# Mutational analysis of a nanobody designed against 3-oxoadipate enol-lactonase

Target, 3-oxoadipate enol-lactonase from Alphaproteobacteria: MLAVSRNGRILNAAFRPARGSAPVLAFSNSLGTDFRIWDDLVTRLPGDWGLLRYDTAGHGLSPGGLGMSIDDHGDDLVALFDAFGIERAVIVGLSVGGLIAQSVAIRHGARVAGLVLSNTGMKIGTPEIWNGRAEAIRTGGMDAIGDATMERWFSRAFREGRPAELLRWRTMLVHTPADSYIALGSAIRDADYRDRAGAISVPVLCIAGSEDSATPPETLRALAAAIPGATCEEIAGVGHLPCIEVPDKVAEIVASLVERVTT

Starting nanobody, numbered sequentially along the chain: QVQLQESGGGLVQAGGSLRLSCAASGSISSFFYLGWYRQAPGKQRELVAVIIDKVIAYADSVKGRFTISRDNAKNTVYLQMDSLRPEDTAVYYCNAHLDSEAGEPYWGQGTQVTVSS

Backbone model:
Amino acid sequence: MLAVSRNGRILNAAFRPARGSAPVLAFSNSLGTDFRIWDDLVTRLPGDWGLLRYDTAGHGLSPGGLGMSIDDHGDDLVALFDAFGIERAVIVGLSVGGLIAQSVAIRHGARVAGLVLSNTGMKIGTPEIWNGRAEAIRTGGMDAIGDATMERWFSRAFREGRPAELLRWRTMLVHTPADSYIALGSAIRDADYRDRAGAISVPVLCIAGSEDSATPPETLRALAAAIPGATCEEIAGVGHLPCIEVPDKVAEIVASLVERVTT
Amino acid sequence: QVQLQESGGGLVQAGGSLRLSCAASGSISSFFYLGWYRQAPGKQRELVAVIIDKVIAYADSVKGRFTISRDNAKNTVYLQMDSLRPEDTAVYYCNAHLDSEAGEPYWGQGTQVTVSS
Repeated sequence: MLAVSRNGRILNAAFRPARGSAPVLAFSNSLGTDFRIWDDLVTRLPGDWGLLRYDTAGHGLSPGGLGMSIDDHGDDLVALFDAFGIERAVIVGLSVGGLIAQSVAIRHGARVAGLVLSNTGMKIGTPEIWNGRAEAIRTGGMDAIGDATMERWFSRAFREGRPAELLRWRTMLVHTPADSYIALGSAIRDADYRDRAGAISVPVLCIAGSEDSATPPETLRALAAAIPGATCEEIAGVGHLPCIEVPDKVAEIVASLVERVTT
Repeated sequence: QVQLQESGGGLVQAGGSLRLSCAASGSISSFFYLGWYRQAPGKQRELVAVIIDKVIAYADSVKGRFTISRDNAKNTVYLQMDSLRPEDTAVYYCNAHLDSEAGEPYWGQGTQVTVSS
């Protein structure tokens, strides 16, 4: 793990350089998570691929995150590319990480080789949902949203069959600083790429979970429809975090996108 | 297909009380997110009060004066408004969501509350 500073901002990151001409993948996390959500997935990827993981500002071991837009978070990712000497990468973005990935592809398209957009959309939620969640957190702390978030993130089969994992991920969520979570939620509230996603010209593959109540499959199909040449894969019986629930299947899907990019 | 209809608005003097009701055309017991919002002329719609699962939250401007509640048997959400102030003047909207971040919420048509000084 490395602390990377650009313009006074510290970002907690882990980078494994590609060997030879192998591709580099960069991972952008969901709200209320840190980069540990990718742990199982990355063990299933080829050992010669470059891998960049980082904690979103205000999450995990990355301080700050207040007053940032999604475009500002995208600039953080590009700053990490600069710091690690990454000219171009495939970005794997989950939820808010999918919004960040869209921002980078739109605004810094030369740095993007392709996108895997998981459980995300061009416009996520409404101001009422995000402002209401912020008020619940201000009233009861992060623990106030703990149980509802577990129901939103994970399929019923996961929640009933893997209770130790559920508690582990709930713990990650509620350890997130409340003001940083609210700030990233506000960035999501204010983001809308519906008029700009059509400018994305790199290969794109969307991942949907059939049990995802936060970003249902229809949202991912709409995202894929807005981007020329994009496709969408729906995983049956899976919720909002398929990298946790079905890392083997997600690895297959990621590899298929990388194959399109390298041929 | 749940429809929401607000009632109970009107004109009241400062310091007075009103009770708003939001009647749903179907069951509200499965909604994770039930709320009241308001919009004053020339302002953005703002949160007033919300029930999220087991948590009730209020905007700072109404805390201690307003109470949100639900009656699942009547499929109704209430907003009890006490110690009303002129700045509470707005159209009040009932709002409901399933536990989803992607769809549009259900909204009522709104009810006017006017607080005279």

All structures and binding outcomes described here are computed predictions, not measurements.

1. With S100V in CDR3 of the starting nanobody, predicted binding is reduced. In the parent, S100 forms a hydrogen bond to the backbone of S213, which lies in a target loop. Valine has no hydroxyl and branches close to the main chain, so it may fit poorly against the polar edge of this loop. The variant cannot be placed on the target with confidence, and the starting design remains the parent.

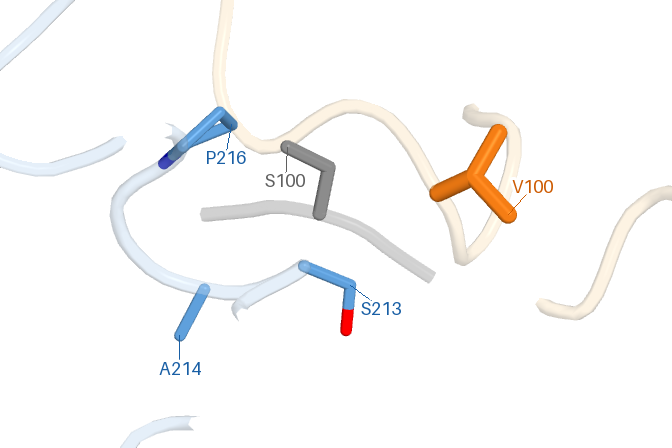
S100V is overlaid on the parent's pose near target S213, A214 and P216, with the old side chain in gray, the new one in orange and target residues in blue. The close-ups each come from a single predicted structure, whose polar contacts are dashed; the text counts only contacts that most of the models share.

2. The CDR3 mutation A102L is predicted to be damaging. A102 rests against target P216 and shares a main-chain hydrogen bond with target A214. Leucine could in principle bury more surface against a proline, but the variant yields no reliable complex. Its branched, nonpolar side chain may be hard to accommodate so near the target backbone. Alanine stays in the parent.

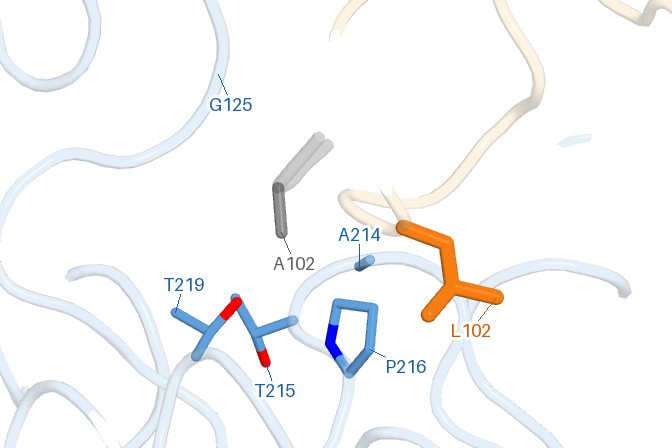
A102L is overlaid on the parent's pose beside target G125, A214, T215, P216 and T219.

3. The double CDR3 variant D99G/A102Q is far superior by the score and becomes the parent. D99 had a salt bridge with target R152 and a backbone hydrogen bond to S213, whereas G99 only grazes S213. Q102 keeps the contact with P216, extends to target I124 and hydrogen bonds to the backbone of G125. Unlike leucine, glutamine ends in an amide that can pair with exposed peptide groups.

The interface also shifts elsewhere. In CDR2, I52 gains packing against target I129 and R133, and D53 forms a salt bridge with R133. In CDR3, S100 loses its hydrogen bond to S213, and E101 loses its main-chain bond to G125 and its contact with W130. Glycine may give the loop freedom to settle differently, but this variant cannot separate the effects of its two mutations.

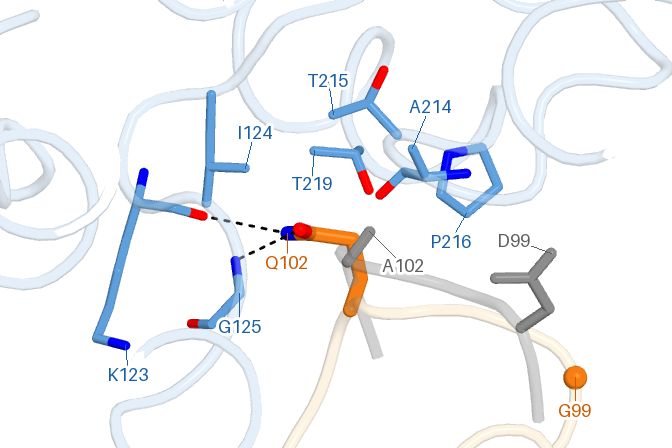
D99G/A102Q is shown with target residues including I124, G125, A214 and P216.

4. Predicted binding is improved by I56T, in CDR2. Isoleucine and threonine alike make only marginal contact with target T139, so the contacts do not explain the gain. A smaller, more polar residue may simply suit a position at the rim of the interface. T56 joins G99 and Q102 in the parent.

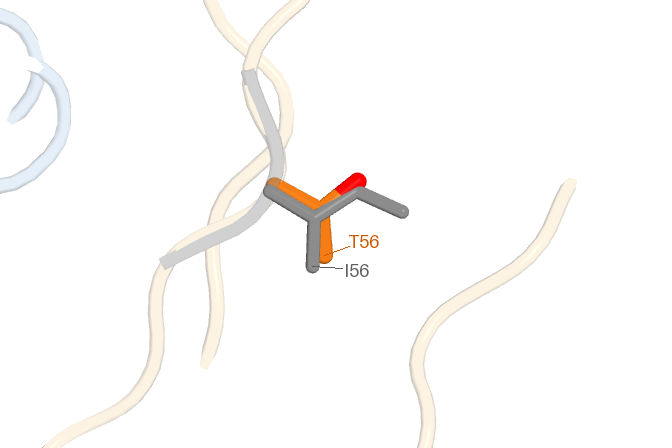
I56T is shown alone, with no target residue close enough to be drawn.

5. Y33V/E101F, which alters CDR1 and CDR3, is predicted to be severely damaging. In the parent, Y33 lies against E128 and I129 on a target helix. E101 contacts I129 and A214, forms salt bridges with R133 and R152, and shares a main-chain hydrogen bond with S213. Valine shortens the reach of position 33, while phenylalanine removes a negative charge from beside the arginines. No dependable pose emerges, and either mutation could be responsible. Neither is kept.

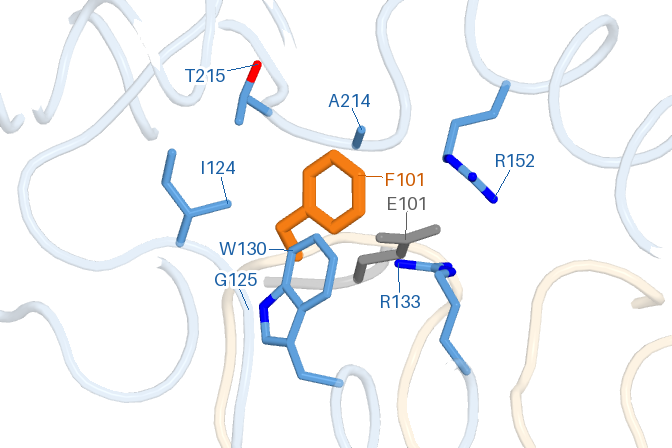
The E101F mutation of this variant is overlaid on the parent's pose among target residues including W130, R133, R152 and A214.

6. S100G sharply reduces predicted binding. In the current parent, S100 packs against target P216 and no longer makes its original hydrogen bond. Glycine removes that side chain and, following G99, creates a very flexible stretch that may leave CDR3 poorly ordered. The variant's position on the target is uncertain. Serine is retained, having done better than both a bulkier residue and a smaller one.

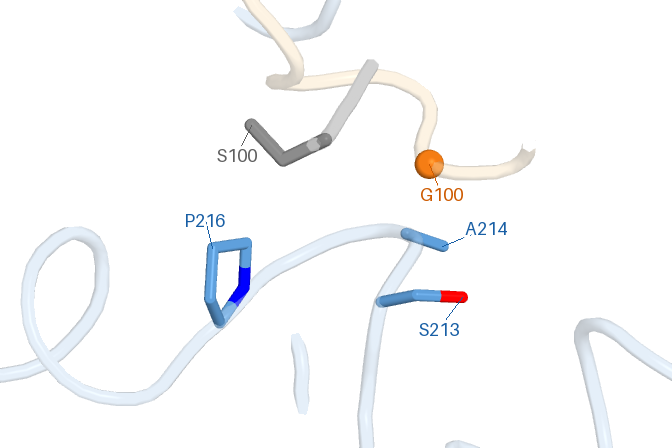
S100G is shown near target S213, A214 and P216.

7. The CDR2 variant D53N is far inferior by the score. D53 forms salt bridges with target R133 and R152 and packs against I145 and A148. N53 keeps only the contact with A148. Nearby, the binder's K54 loses its packing on A148 and its salt bridge with E151, and I52 loses contact with I129. Asparagine is almost the same size as aspartate, so the missing charge is the likely cause. The carboxylate appears to anchor this part of CDR2 to the arginines, and the parent keeps it.

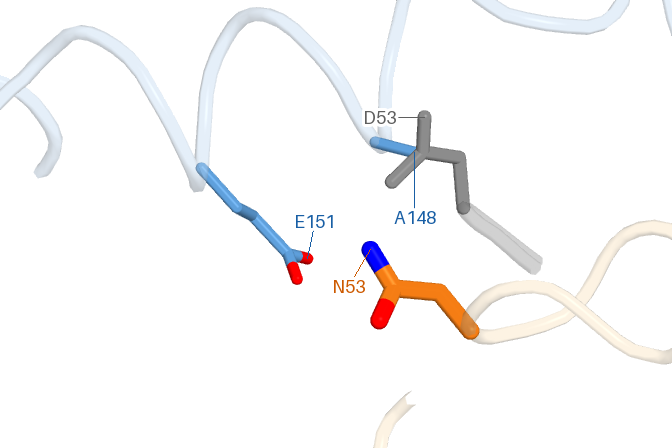
D53N is shown with target A148 and E151, with the parent overlaid on the variant's pose.

8. With Y33R/V50N, predicted binding is greatly reduced. The parent's Y33 covers target E128 and I129, and V50 in CDR2 sits against G132. Arginine might pair with E128, but it would also bring a charge next to the nonpolar I129. Asparagine would place an amide on a patch of helix with no side chain to partner it. The pair may therefore make a close-packed region too polar, although the individual effects are unknown. The variant has no convincing docked structure and is dropped.

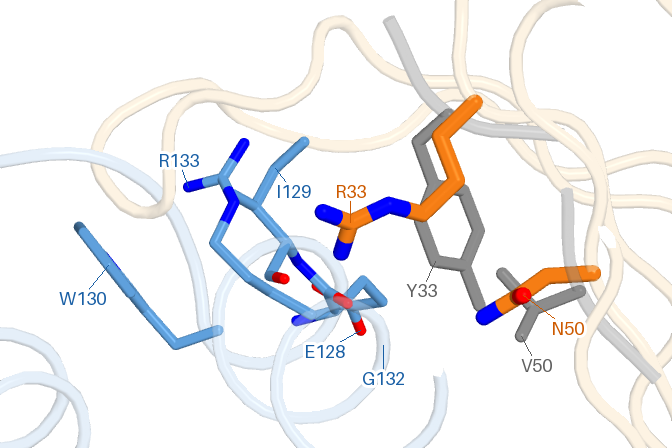
Y33R/V50N is overlaid on the parent's pose against target residues including E128, I129, G132 and R133.

9. I52T, also in CDR2, is predicted to be highly damaging. I52 lies across I129, G132 and R133 of the target. A glycine in a helix leaves a shallow hollow that a large aliphatic side chain can fill. Threonine keeps the branching of isoleucine but is shorter and polar, so it probably fills this space poorly. No trustworthy pose is found, and I52 stays. The substitution that helps at the peripheral position 56 thus has the opposite effect at a well-packed position.

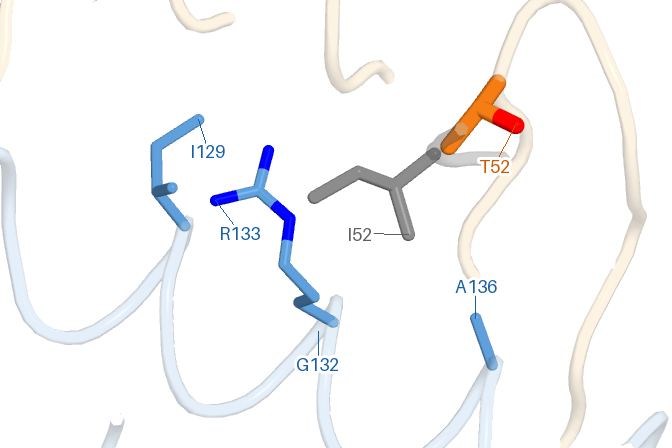
I52T is overlaid on the parent's pose beside target I129, G132, R133 and A136.

10. Predicted binding falls steeply with A57W. At the end of CDR2, the methyl group of A57 packs against target E135. Tryptophan offers much more surface, but where alanine already reaches the helix there is probably little room for an indole ring. The variant cannot be docked reliably, and the parent is unchanged.

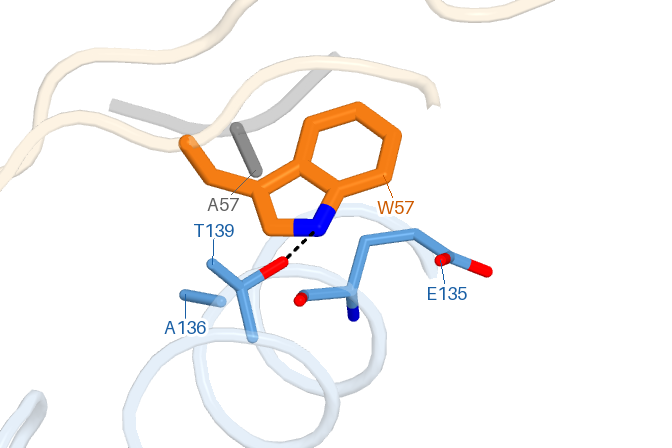
A57W is shown beside target E135, A136 and T139.

11. Y33H, in CDR1, is markedly inferior by the score. Tyrosine packs against both E128 and I129 of the target, whereas histidine touches only I129. CDR2 also loses contacts: I52 leaves I129, and D53 gives up its salt bridge with R133 and its packing on I145. New CDR3 contacts, E101 with R152 and Q102 with T219, evidently do not compensate. The smaller, more polar ring may seat the binder less well on the helix. The mutation is not carried forward.

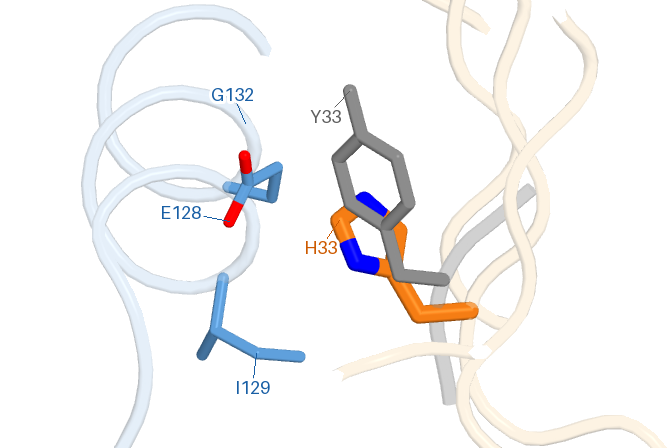
Y33H is shown against target E128, I129 and G132.

12. The charge reversal E101R is predicted to be strongly damaging. The parent's E101, in CDR3, pairs with target R133 and R152, besides contacting I129, A214 and the backbone of S213. Arginine would replace attraction to this basic patch with repulsion, and it needs more room as well. This probably explains why no credible complex is obtained. Glutamate is kept.

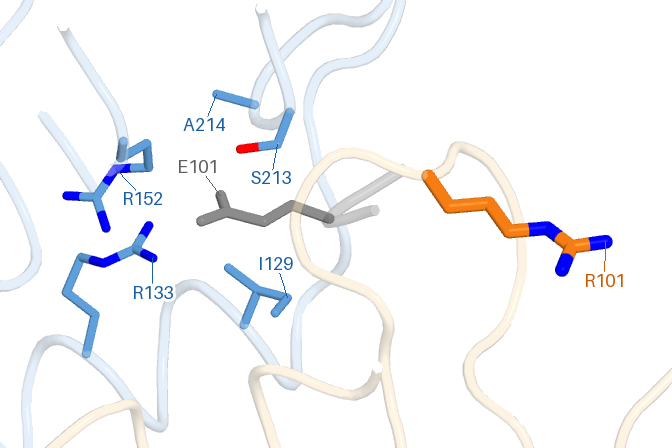
E101R is overlaid on the parent's pose among target I129, R133, R152, S213 and A214.

13. Y33L is predicted to be advantageous and is taken into the parent. Leucine packs against target E128 and I129, just as tyrosine does, so neither an aromatic ring nor a hydroxyl is needed here. Set beside the histidine variant, this suggests that the position favors nonpolar packing that spans E128 and I129. The gain comes despite losses in CDR3, where E101 gives up its main-chain bond with S213 and its contact with A214, and Q102 leaves P216. The contacts alone therefore do not account for the improvement, though leucine may fit the helix more snugly.

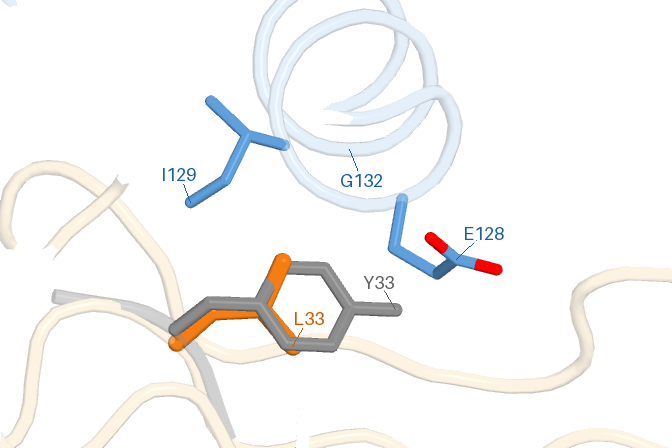
Y33L is shown against target E128, I129 and G132.

14. E101F, now made alone, greatly reduces predicted binding. In this parent E101 packs on target I129 and forms a salt bridge with R133. Phenylalanine could supply nonpolar contact but cannot balance the arginine's charge, and the variant has no well-defined pose. E101F is therefore harmful without Y33V, at least in this background, and the effect of valine at position 33 remains unknown. Together with E101R, the result points to a need for negative charge at position 101, where glutamate stays.

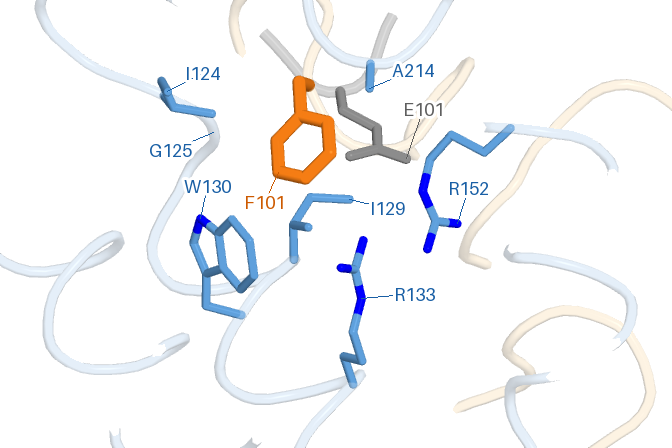
E101F is shown among target residues including I129, W130, R133 and R152.

15. The reversion Q102A is far inferior by the score. Q102 packs against target I124 and hydrogen bonds to the backbone of G125 and A214, linking separate target loops. Alanine touches only P216. E101 recovers its main-chain bond with S213, but the binder loses the contacts of framework L47 with E135, V50 with G132 and K54 with A148. Because G99 is still present, this variant shows that glutamine matters in its own right, probably through its reach and its amide. Whether D99G helps by itself is untested. Q102 is retained.

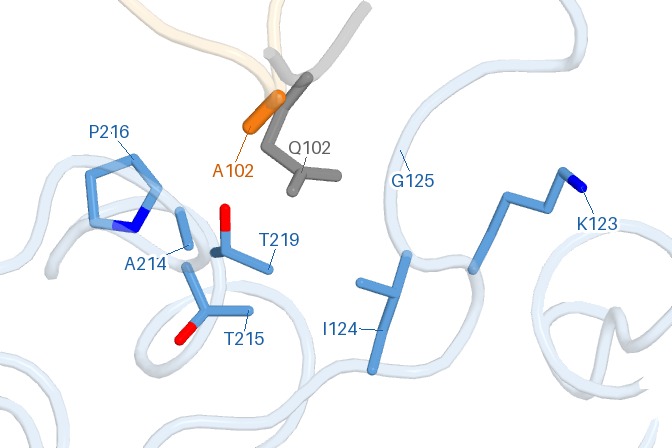
Q102A is shown with target residues including I124, G125, A214 and P216.

The best design overall is Y33L/I56T/D99G/A102Q, from variant 13. Its predicted binding is greatly improved over that of the starting nanobody, and its interface is modelled with confidence.

Final sequence: QVQLQESGGGLVQAGGSLRLSCAASGSISSFFLLGWYRQAPGKQRELVAVIIDKVTAYADSVKGRFTISRDNAKNTVYLQMDSLRPEDTAVYYCNAHLGSEQGEPYWGQGTQVTVSS

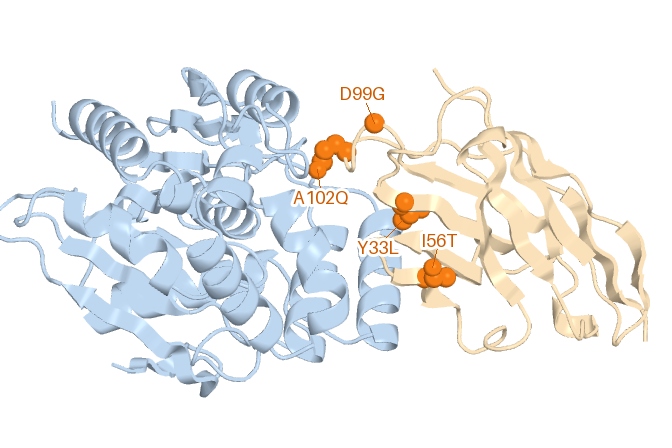
The final complex is shown with the target in pale blue, the binder in pale orange and the side chains that differ from the start as orange spheres.

On this target, the predictions favor a binder that packs closely along the helix running from E128 through A136. Leucine at binder position 33 covers E128 and I129, and isoleucine at 52 lies over I129, G132 and R133. Position 57, against E135, favors the small alanine over tryptophan. V50, V55 and the framework residues Y37, L47 and W107 add further packing, although none is tested alone.

Beside this helix, the basic patch formed by target R133 and R152 favors acidic residues, aspartate at binder position 53 and glutamate at 101. The neighboring target loops favor glutamine at 102, long and polar enough to bond with the backbone of G125 and A214. Serine is preferred at 100, following the glycine at 99, and threonine at the peripheral position 56.

The predictions disfavor removing or reversing the charges that face the arginines, and putting smaller polar residues at 33 or 52. They also weigh against a large ring at 57, valine or glycine at 100, and a purely nonpolar side chain at 102.